# A nanobody against the UPF0146 protein MOIL_01034

The target is MOIL_01034, a UPF0146 protein from Euryarchaeota. Its binding site consists mostly of loops, with neighbouring helices and strands.

Target sequence: MFRFNNLAEYIIKNYSGMVVEIGVGYNFYVGKALYEKMQYFATDIKEIKNPPFNMVIDDVFDPDLPLYEGAKLLLSINPPEEIQPAICELGRTVSSSVIIKPLNDETIDFKRYYKEVSIINYKKSHFYELKSPR

Starting nanobody sequence: EVQLLESGGGEVQPGGSLRLSCAASGFTFSDYGMSWYRQAPGKQREWVSVISKSGHTFYAESVKGRFTISRDNAKNTLYLQMSSLRAEDTAVYYCAKLDFSFLHDLTVYWGQGTLVTVKP

Co-folded model of the target and the binder:
């Protein structure tokens, strides 16, 4: 969809290095644009049928931290509020930036986790960018 | 059928402590993350704390450092130790089972709630 292509374009333009998409489910639009252009894999708590890119089963509440070493960006699309703290804590733990594109703008207070929080409106794509100081 | 029964609510003075318990049945308790939510009069129900199936804990900023979530998988029981209680903590507290079909596909199962009143 238009908003996901523009999110992927933003990521390609602004990040170099490993991107991990957390909670990909069956929304493959961003990952399909990224995996051809940069180091990318996705995670979810259950196996996904026929994913078009590399996927690892992992639970953000109990993450296998070595999977995320060296990540420049953790990405999550439509995460429930209940899991957003775990995504942010993982990002802080591995010193990665975080992008969260919330459903209906339902977010926790990201400034409790990252000093640099930006609301980005890029070509009709609306999301939050939490910048790692490193 | 999922059953969640909270207990331990009551009246306390500011600065006081309470321990809430939640007896769980109808599912394999150790396979699921559990949570506490609360709802103050006239307000929306809000997330308070989560404990993963492996025991990792996460807190809303408003309760961090004052509340401790824990679980006893042998007793199928979830706990919330509340300390340094304030008037704004007055609410009905709900035990919740978090059922993720995929990470972003959450269904929440609620208990009946237990009232905590912090006197002004």
């Amino acid at each position: 969809m238009f908003r996901f292509n523009n999110l992927a374009e933003y990521i390609i333009k602004n990040y170099s290095g490993m991107v991990v998409e957390i909670g990909v489910g069956y929304n493959f639009y961003v990952g399909k644009a990224l995996y051809e252009k940069m180091q990318y894999f996705a995670t979810d708590i259950k196996e996904i049928k026929n994913p078009p890119f590399n996927m690892v089963i992992d639970d953000v509440f109990d993450p296998d931290l070595p999977l995320y070493e060296g990540a420049k960006l953790l990405l999550s699309i439509n995460p429930p509020e209940e899991i957003q703290p775990a995504i942010c804590e993982l990002g802080r733990t591995v010193s990665s930036s975080v992008i969260i594109k919330p459903l209906n703008d339902e977010t926790i207070d990201f400034k409790r986790y990252y000093k640099e929080v930006s609301i980005i409106n890029y070509k009709k794509s609306h999301f939050y960018e939490l910048k790692s100081p490193r | 059928e999922v059953q969640l029964l909270e207990s331990g609510g009551g009246e306390v003075q500011p600065g006081g402590s309470l321990r809430l318990s939640c007896a769980a049945s109808g599912f394999t308790f150790s396979d699921y993350g559990m949570s506490w939510y609360r709802q103050a009069p006239g307000k929306q129900r809000e997330w308070v704390s989560v404990i993963s199936k492996s025991g990792h804990t996460f807190y809303a900023e408003s309760v961090k450092g004052r509340f401790t979530i824990s679980r006893d998988n042998a007793k199928n029981t979830l706990y919330l130790q509340m300390s340094s209680l304030r008037a704004e903590d007055t609410a009905v507290y709900y035990c919740a089972k978090l059922d993720f079909s995929f990470l972003h596909d959450l269904t929440v199962y609620w208990g009946q709630g237990t009232l905590v009143t912090v006197k002004p």

Every binding verdict here is computed from a predicted structure, and nothing is measured. Each variant is ranked against the working design, the best so far. Replacements are always in the binder, and numbering is sequential along each chain, following no antibody scheme.

## The CDR2 edge and the CDR3 loop

Binder His56 hydrogen-bonds to target Asp62 and the Phe61 backbone, while the backbone of binder Ser101 bonds to target Lys46. If we swap in H56N/S101K, does the binder hold on any differently?

Yes, it is predicted to hold on better, and this becomes the working design. Asn56 keeps both hydrogen bonds, Lys101 only grazes target Lys46, and binder Glu61 gains a salt bridge to target Arg112. Asparagine may do the same polar job more compactly, but neither replacement is tested alone.

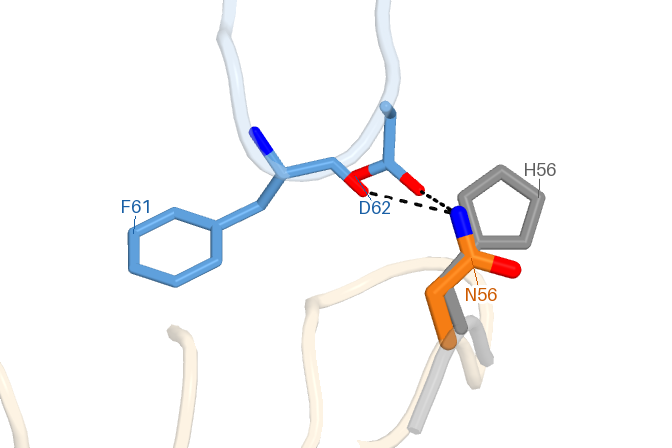
H56N beside target Phe61 and Asp62, with the old side chain gray, the new one orange and target residues blue. Here and below, any dashes link polar atoms that lie close in one sampled model; some don't hold up in repeat predictions, and the text doesn't count them.

Binder Phe100 rests on target Ile45, Phe61 and Ile83. Binder Leu103 meets target Gly23, Ile45, Val60 and Ile83, and its backbone bonds to Asp44. What's the verdict on F100T/L103R?

Unfavorable: predicted binding is far weaker, and the binder cannot be placed reliably. Removing a ring and bringing a charge into this hydrophobic patch could both contribute.

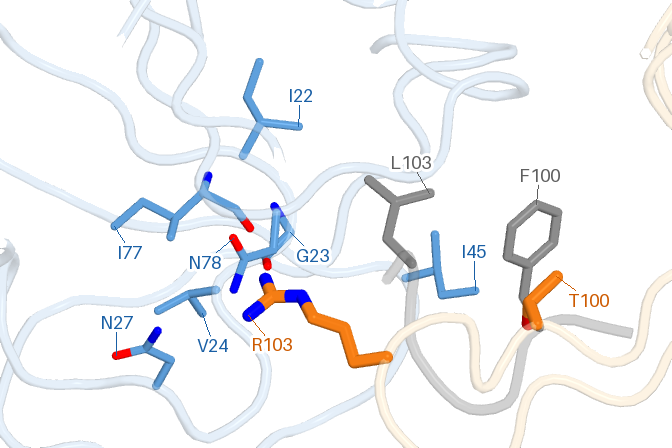
F100T/L103R laid onto the earlier design's pose, near target Ile22, Gly23, Ile45 and Ile77.

Binder His104 hydrogen-bonds to target Ser76 and the backbones of Ile22, Gly23 and Ile77. How would you describe the impact of H104F?

Negative, by prediction. Phe104 lies against target Gly23, Asn78, Pro79, Pro80 and Ile83 but makes none of those bonds. A nonpolar ring probably suits this backbone-lined spot poorly.

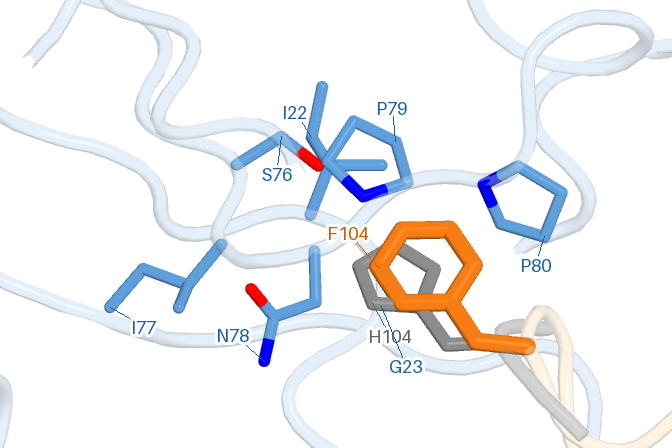
H104F among target Ile22, Gly23, Ser76 and Ile77.

How would H104T, replacing that same hydrogen-bonded histidine, change the binder's engagement?

It strengthens modelled engagement and is carried forward. Thr104 touches target Gly23, Asn78 and Pro80, and binder Phe102 gains contact with target Gly25. The histidine's bonds vanish here too, so they appear dispensable, and a small polar residue may simply fit more easily than a ring.

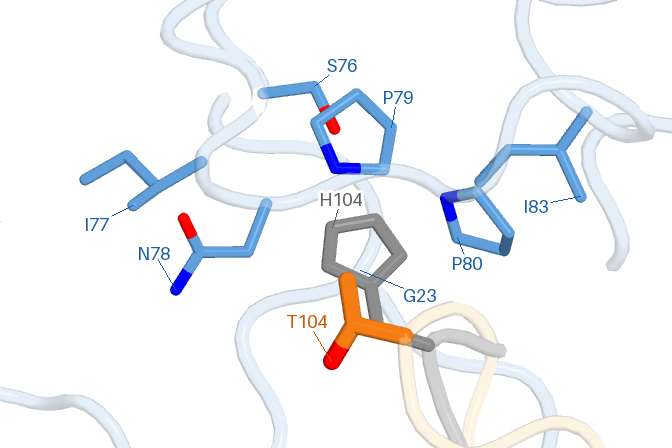
H104T with target Gly23, Asn78 and Pro80.

## Aromatic contacts and their CDR3 neighbours

Binder Phe58 covers target Phe61, Pro85, Ala86 and Glu89, while binder Phe102 touches target Gly25, Tyr26, Asp44, Lys46 and Ile48. Does F58W/F102G compromise binding?

Yes, predicted binding suffers. Trp58 loses target Glu89, Gly102 merely brushes target Asp44 and Ile45, and binder Leu103 loses target Ile83. Either the larger ring or the missing one could be responsible.

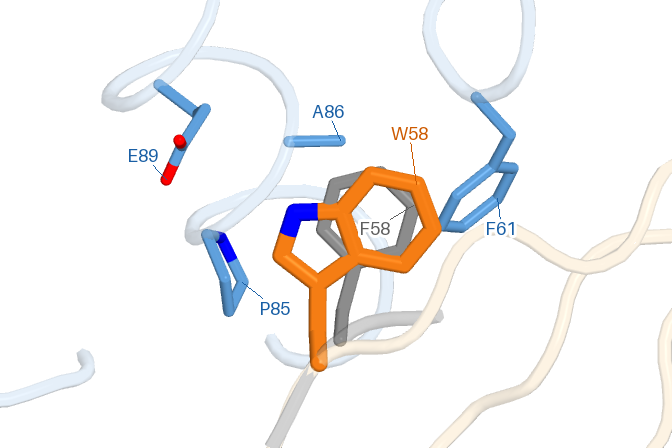
F58W against target Phe61, Pro85, Ala86 and Glu89.

Binder Val108 scarcely reaches target Glu82, whereas binder Phe102 spreads across the loops around target Tyr26. What happens to binding in F102Y/V108T?

It is expected to stay put, and the working design stands. Tyr102 keeps target Gly25, Tyr26 and Ile48, and Thr108 makes no lasting contact. Retaining an aromatic ring at 102 may preserve the useful packing.

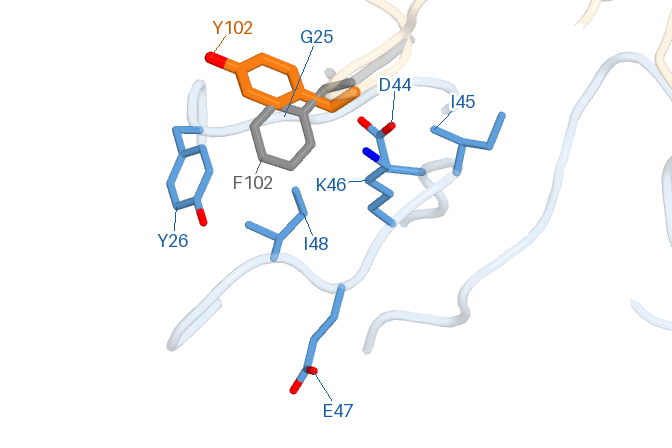
F102Y near target Gly25, Tyr26 and Ile48.

Binder Phe100 spans target Ile45, Phe61 and Ile83, with a backbone bond to Lys46, and binder Phe102 still lies by target Tyr26. If we swap in F100I/F102Y, does the hold change?

Yes, the predicted hold is far weaker. Ile100 loses target Ile83 and the backbone bond, while binder Leu103 loses packing against target Asp44 and Ile45. Tyr102 makes the contacts tolerated in the previous variant, so suspicion falls on isoleucine, which may be too short to replace the ring.

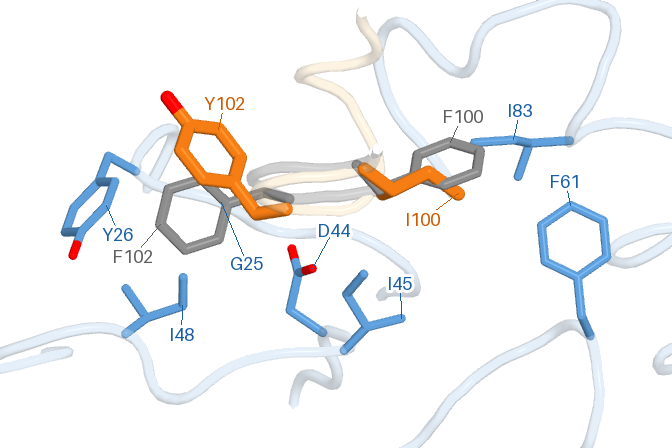
F100I/F102Y with target Tyr26, Ile45, Phe61 and Ile83.

Binder Leu103 nestles among target Gly23, Asp44, Ile45, Val60 and Ile83. What's the verdict on L103Y?

Unfavorable: weaker computed binding. Tyr103 keeps those contacts and adds hydrogen bonds to target Asp59 and the Val60 backbone, but binder Phe102 and Thr104 both lose contacts. The larger side chain may unsettle its neighbours at a cost the new bonds cannot repay.

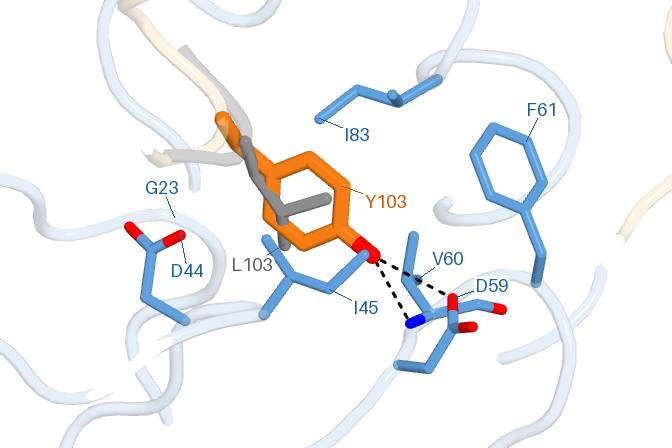
L103Y among target Asp44, Asp59, Val60 and Ile83.

Binder Thr104 touches target Gly23, Asn78 and Pro80, and binder Phe102 covers the target's Tyr26 patch. How would you describe the impact of F102Y/T104Q?

Negligible, according to the prediction. Tyr102 sits as before, and Gln104 bonds to the backbones of target Gly23 and Ile77, apparently an even trade for threonine's packing.

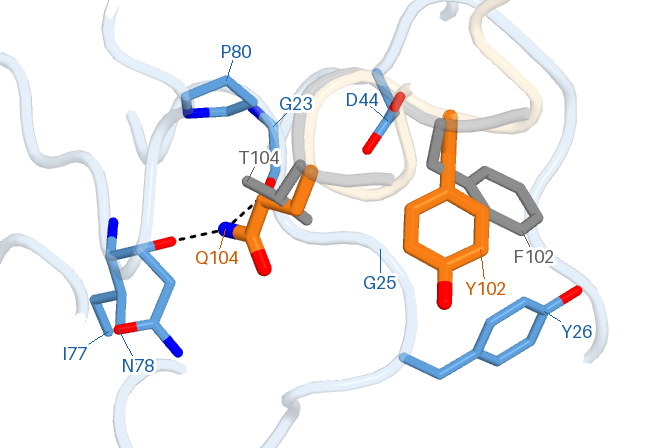
F102Y/T104Q near target Gly23, Tyr26 and Ile77.

With binder Phe58 reaching target Glu89 and binder Thr104 against target Pro80, how would F58W/T104R change engagement?

It weakens predicted engagement. Trp58 again loses target Glu89, while Arg104 gives up threonine's contacts for target Asn27 and a bond to the Ile77 backbone. Arginine may be too long, but both tryptophan variants fare worse, so the cause is unresolved.

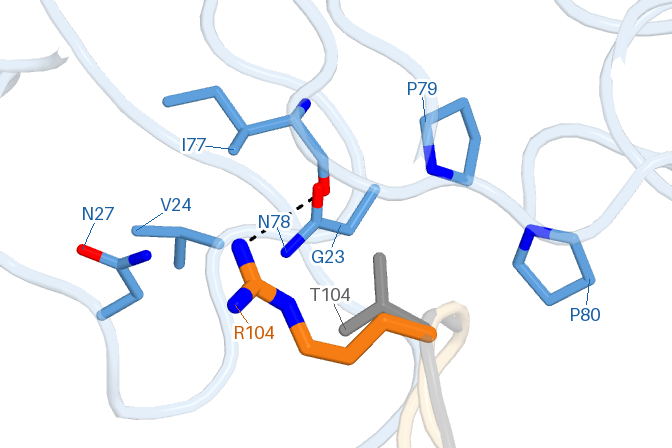
T104R near target Asn27, Ile77 and Pro80.

Binder Lys101 only skims target Lys46. Does K101E compromise binding?

No, it matches the working design in the prediction and is not adopted. Glu101 forms a salt bridge with target Lys46, whose benefit may be offset by the cost of drawing both charges away from water.

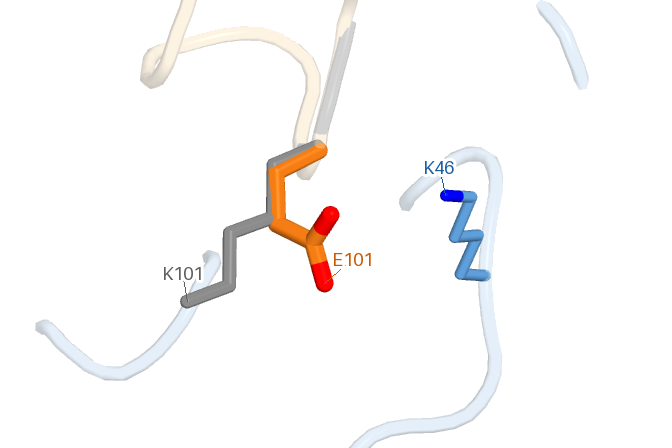
K101E beside target Lys46.

Binder Leu103 occupies the patch around target Val60, with binder Thr104 against target Gly23. What happens to binding in L103M/T104N?

Modelled binding stays put. Met103 keeps most of leucine's contacts and adds target Phe61, while Asn104 bonds to target Ser76 and the Gly23 and Ile77 backbones. A flexible hydrophobic chain and a small amide seem acceptable, but neither is carried forward.

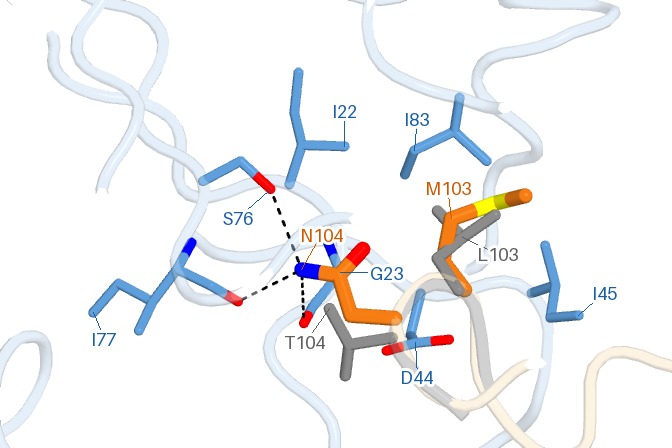
L103M/T104N with target Gly23, Ile45, Ser76 and Ile77.

## Around target Phe61 and across to CDR3

Binder Gly33, in CDR1, has no stable target contact, and binder Ser54 hydrogen-bonds to target Asp62. If we swap in G33I/S54G, does the binder hold on differently?

Yes, it is predicted to hold on better, and both replacements join the working design. Ile33 meets target Phe61, and Gly54 bonds to target Asp62 through its backbone, though binder Phe102 and Thr104 shed some contacts. Extra hydrophobic cover for the target's ring is a plausible reason, but the two effects cannot be separated.

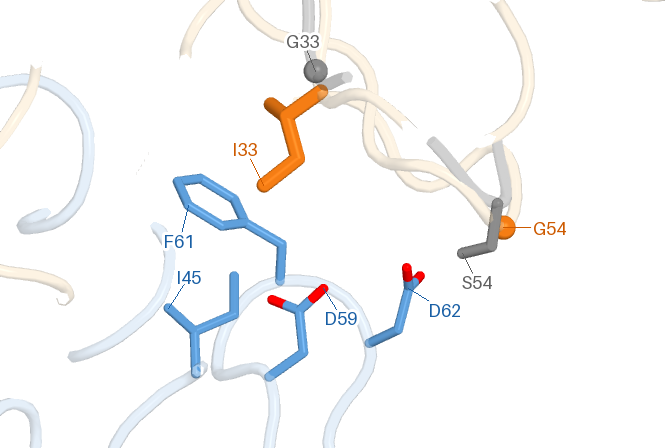
G33I/S54G near target Ile45, Asp59, Phe61 and Asp62.

Binder Gly54 has that backbone bond, while binder Thr104 now only brushes target Gly23 and Ile77 through Pro80. What's the verdict on G54R/T104N?

Indifferent: no real change in computed binding. Arg54 keeps the bond and leans on target Asp62, while Asn104 makes only light contact. A backbone bond may explain why such different residues serve at 54.

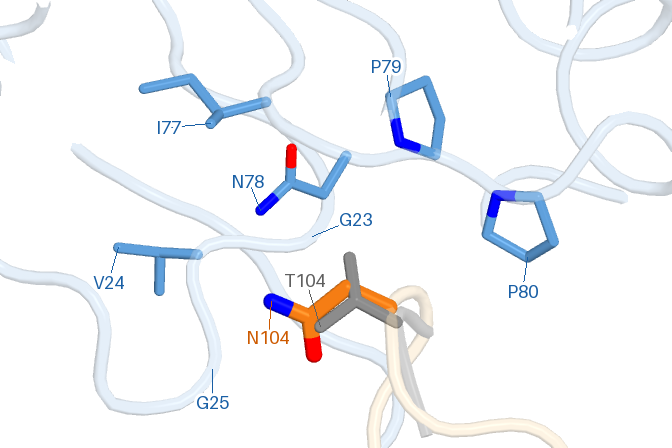
T104N near target Gly23, Ile77, Asn78 and Pro80.

Binder Phe58 still covers target Phe61, Pro85, Ala86 and Glu89, and binder Thr104 remains lightly engaged. How would you describe the impact of F58L/T104N?

Negative, the prediction says. Leu58 touches the same residues, Asn104 stays loose, and binder Glu61 loses target Asp109. Because Asn104 is tolerated in other variants, leucine is the likelier cause, perhaps for lack of a broad aromatic face.

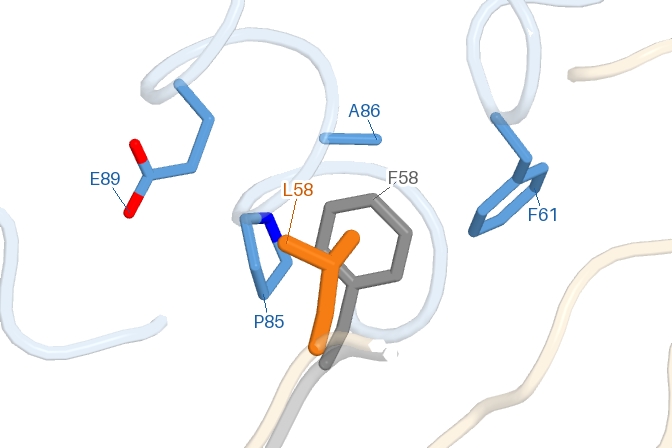
F58L against target Phe61, Pro85, Ala86 and Glu89.

With binder Phe58 on that same patch and binder Phe102 on target Gly25, Tyr26 and Ile48, how would F58L/F102T change engagement?

It weakens modelled engagement. Leu58 loses target Glu89, and Thr102 loses target Ile48. Both smaller side chains probably cover less surface, though their shares of the loss are unknown.

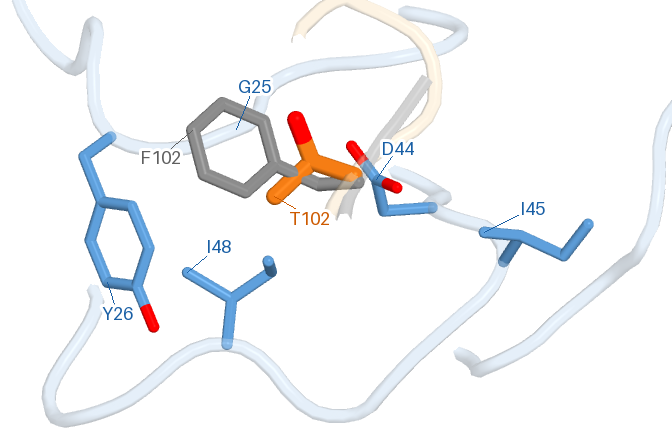
F102T near target Gly25, Tyr26 and Ile48.

## The whole interface

The best design carries G33I/S54G/H56N/S101K/H104T. Its predicted binding ranks far above the start's, and its interface is modelled with confidence.

Final sequence: EVQLLESGGGEVQPGGSLRLSCAASGFTFSDYIMSWYRQAPGKQREWVSVISKGGNTFYAESVKGRFTISRDNAKNTLYLQMSSLRAEDTAVYYCAKLDFKFLTDLTVYWGQGTLVTVKP

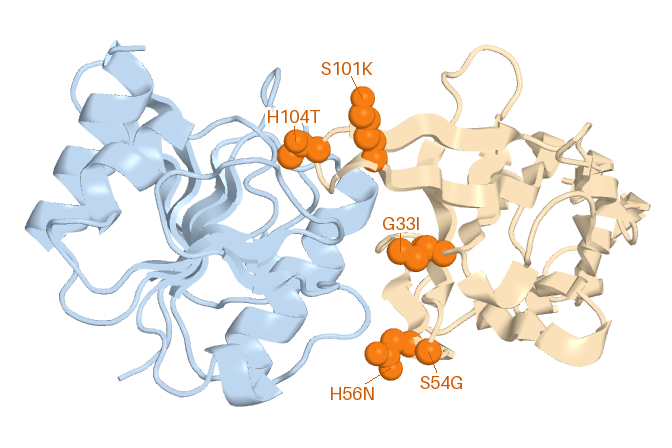
The final complex, with the target pale blue, the binder pale orange and side chains that differ from the start as orange spheres.

What does this target want from a binder?

The predictions favor hydrophobic cover for target Ile45, Val60, Phe61 and Ile83. In the binder, that means phenylalanine at 100 and 58, leucine or perhaps methionine at 103, and Ile33, tested only alongside Gly54. Phenylalanine or tyrosine at 102 suits the patch around target Tyr26.

Around this core, they favor hydrogen bonds to target Asp62 from binder Asn56 and its CDR2 neighbours, and a modest, uncharged polar residue such as threonine at 104. Binder positions 54, 101 and 108 appear more forgiving.

The predictions argue against tyrosine at 103 and phenylalanine at 104. On the less direct evidence of paired replacements, they also disfavor arginine at either position, removing the rings at 100 or 102, and tryptophan or leucine at 58. An added hydrogen bond or salt bridge does not by itself ensure better predicted binding.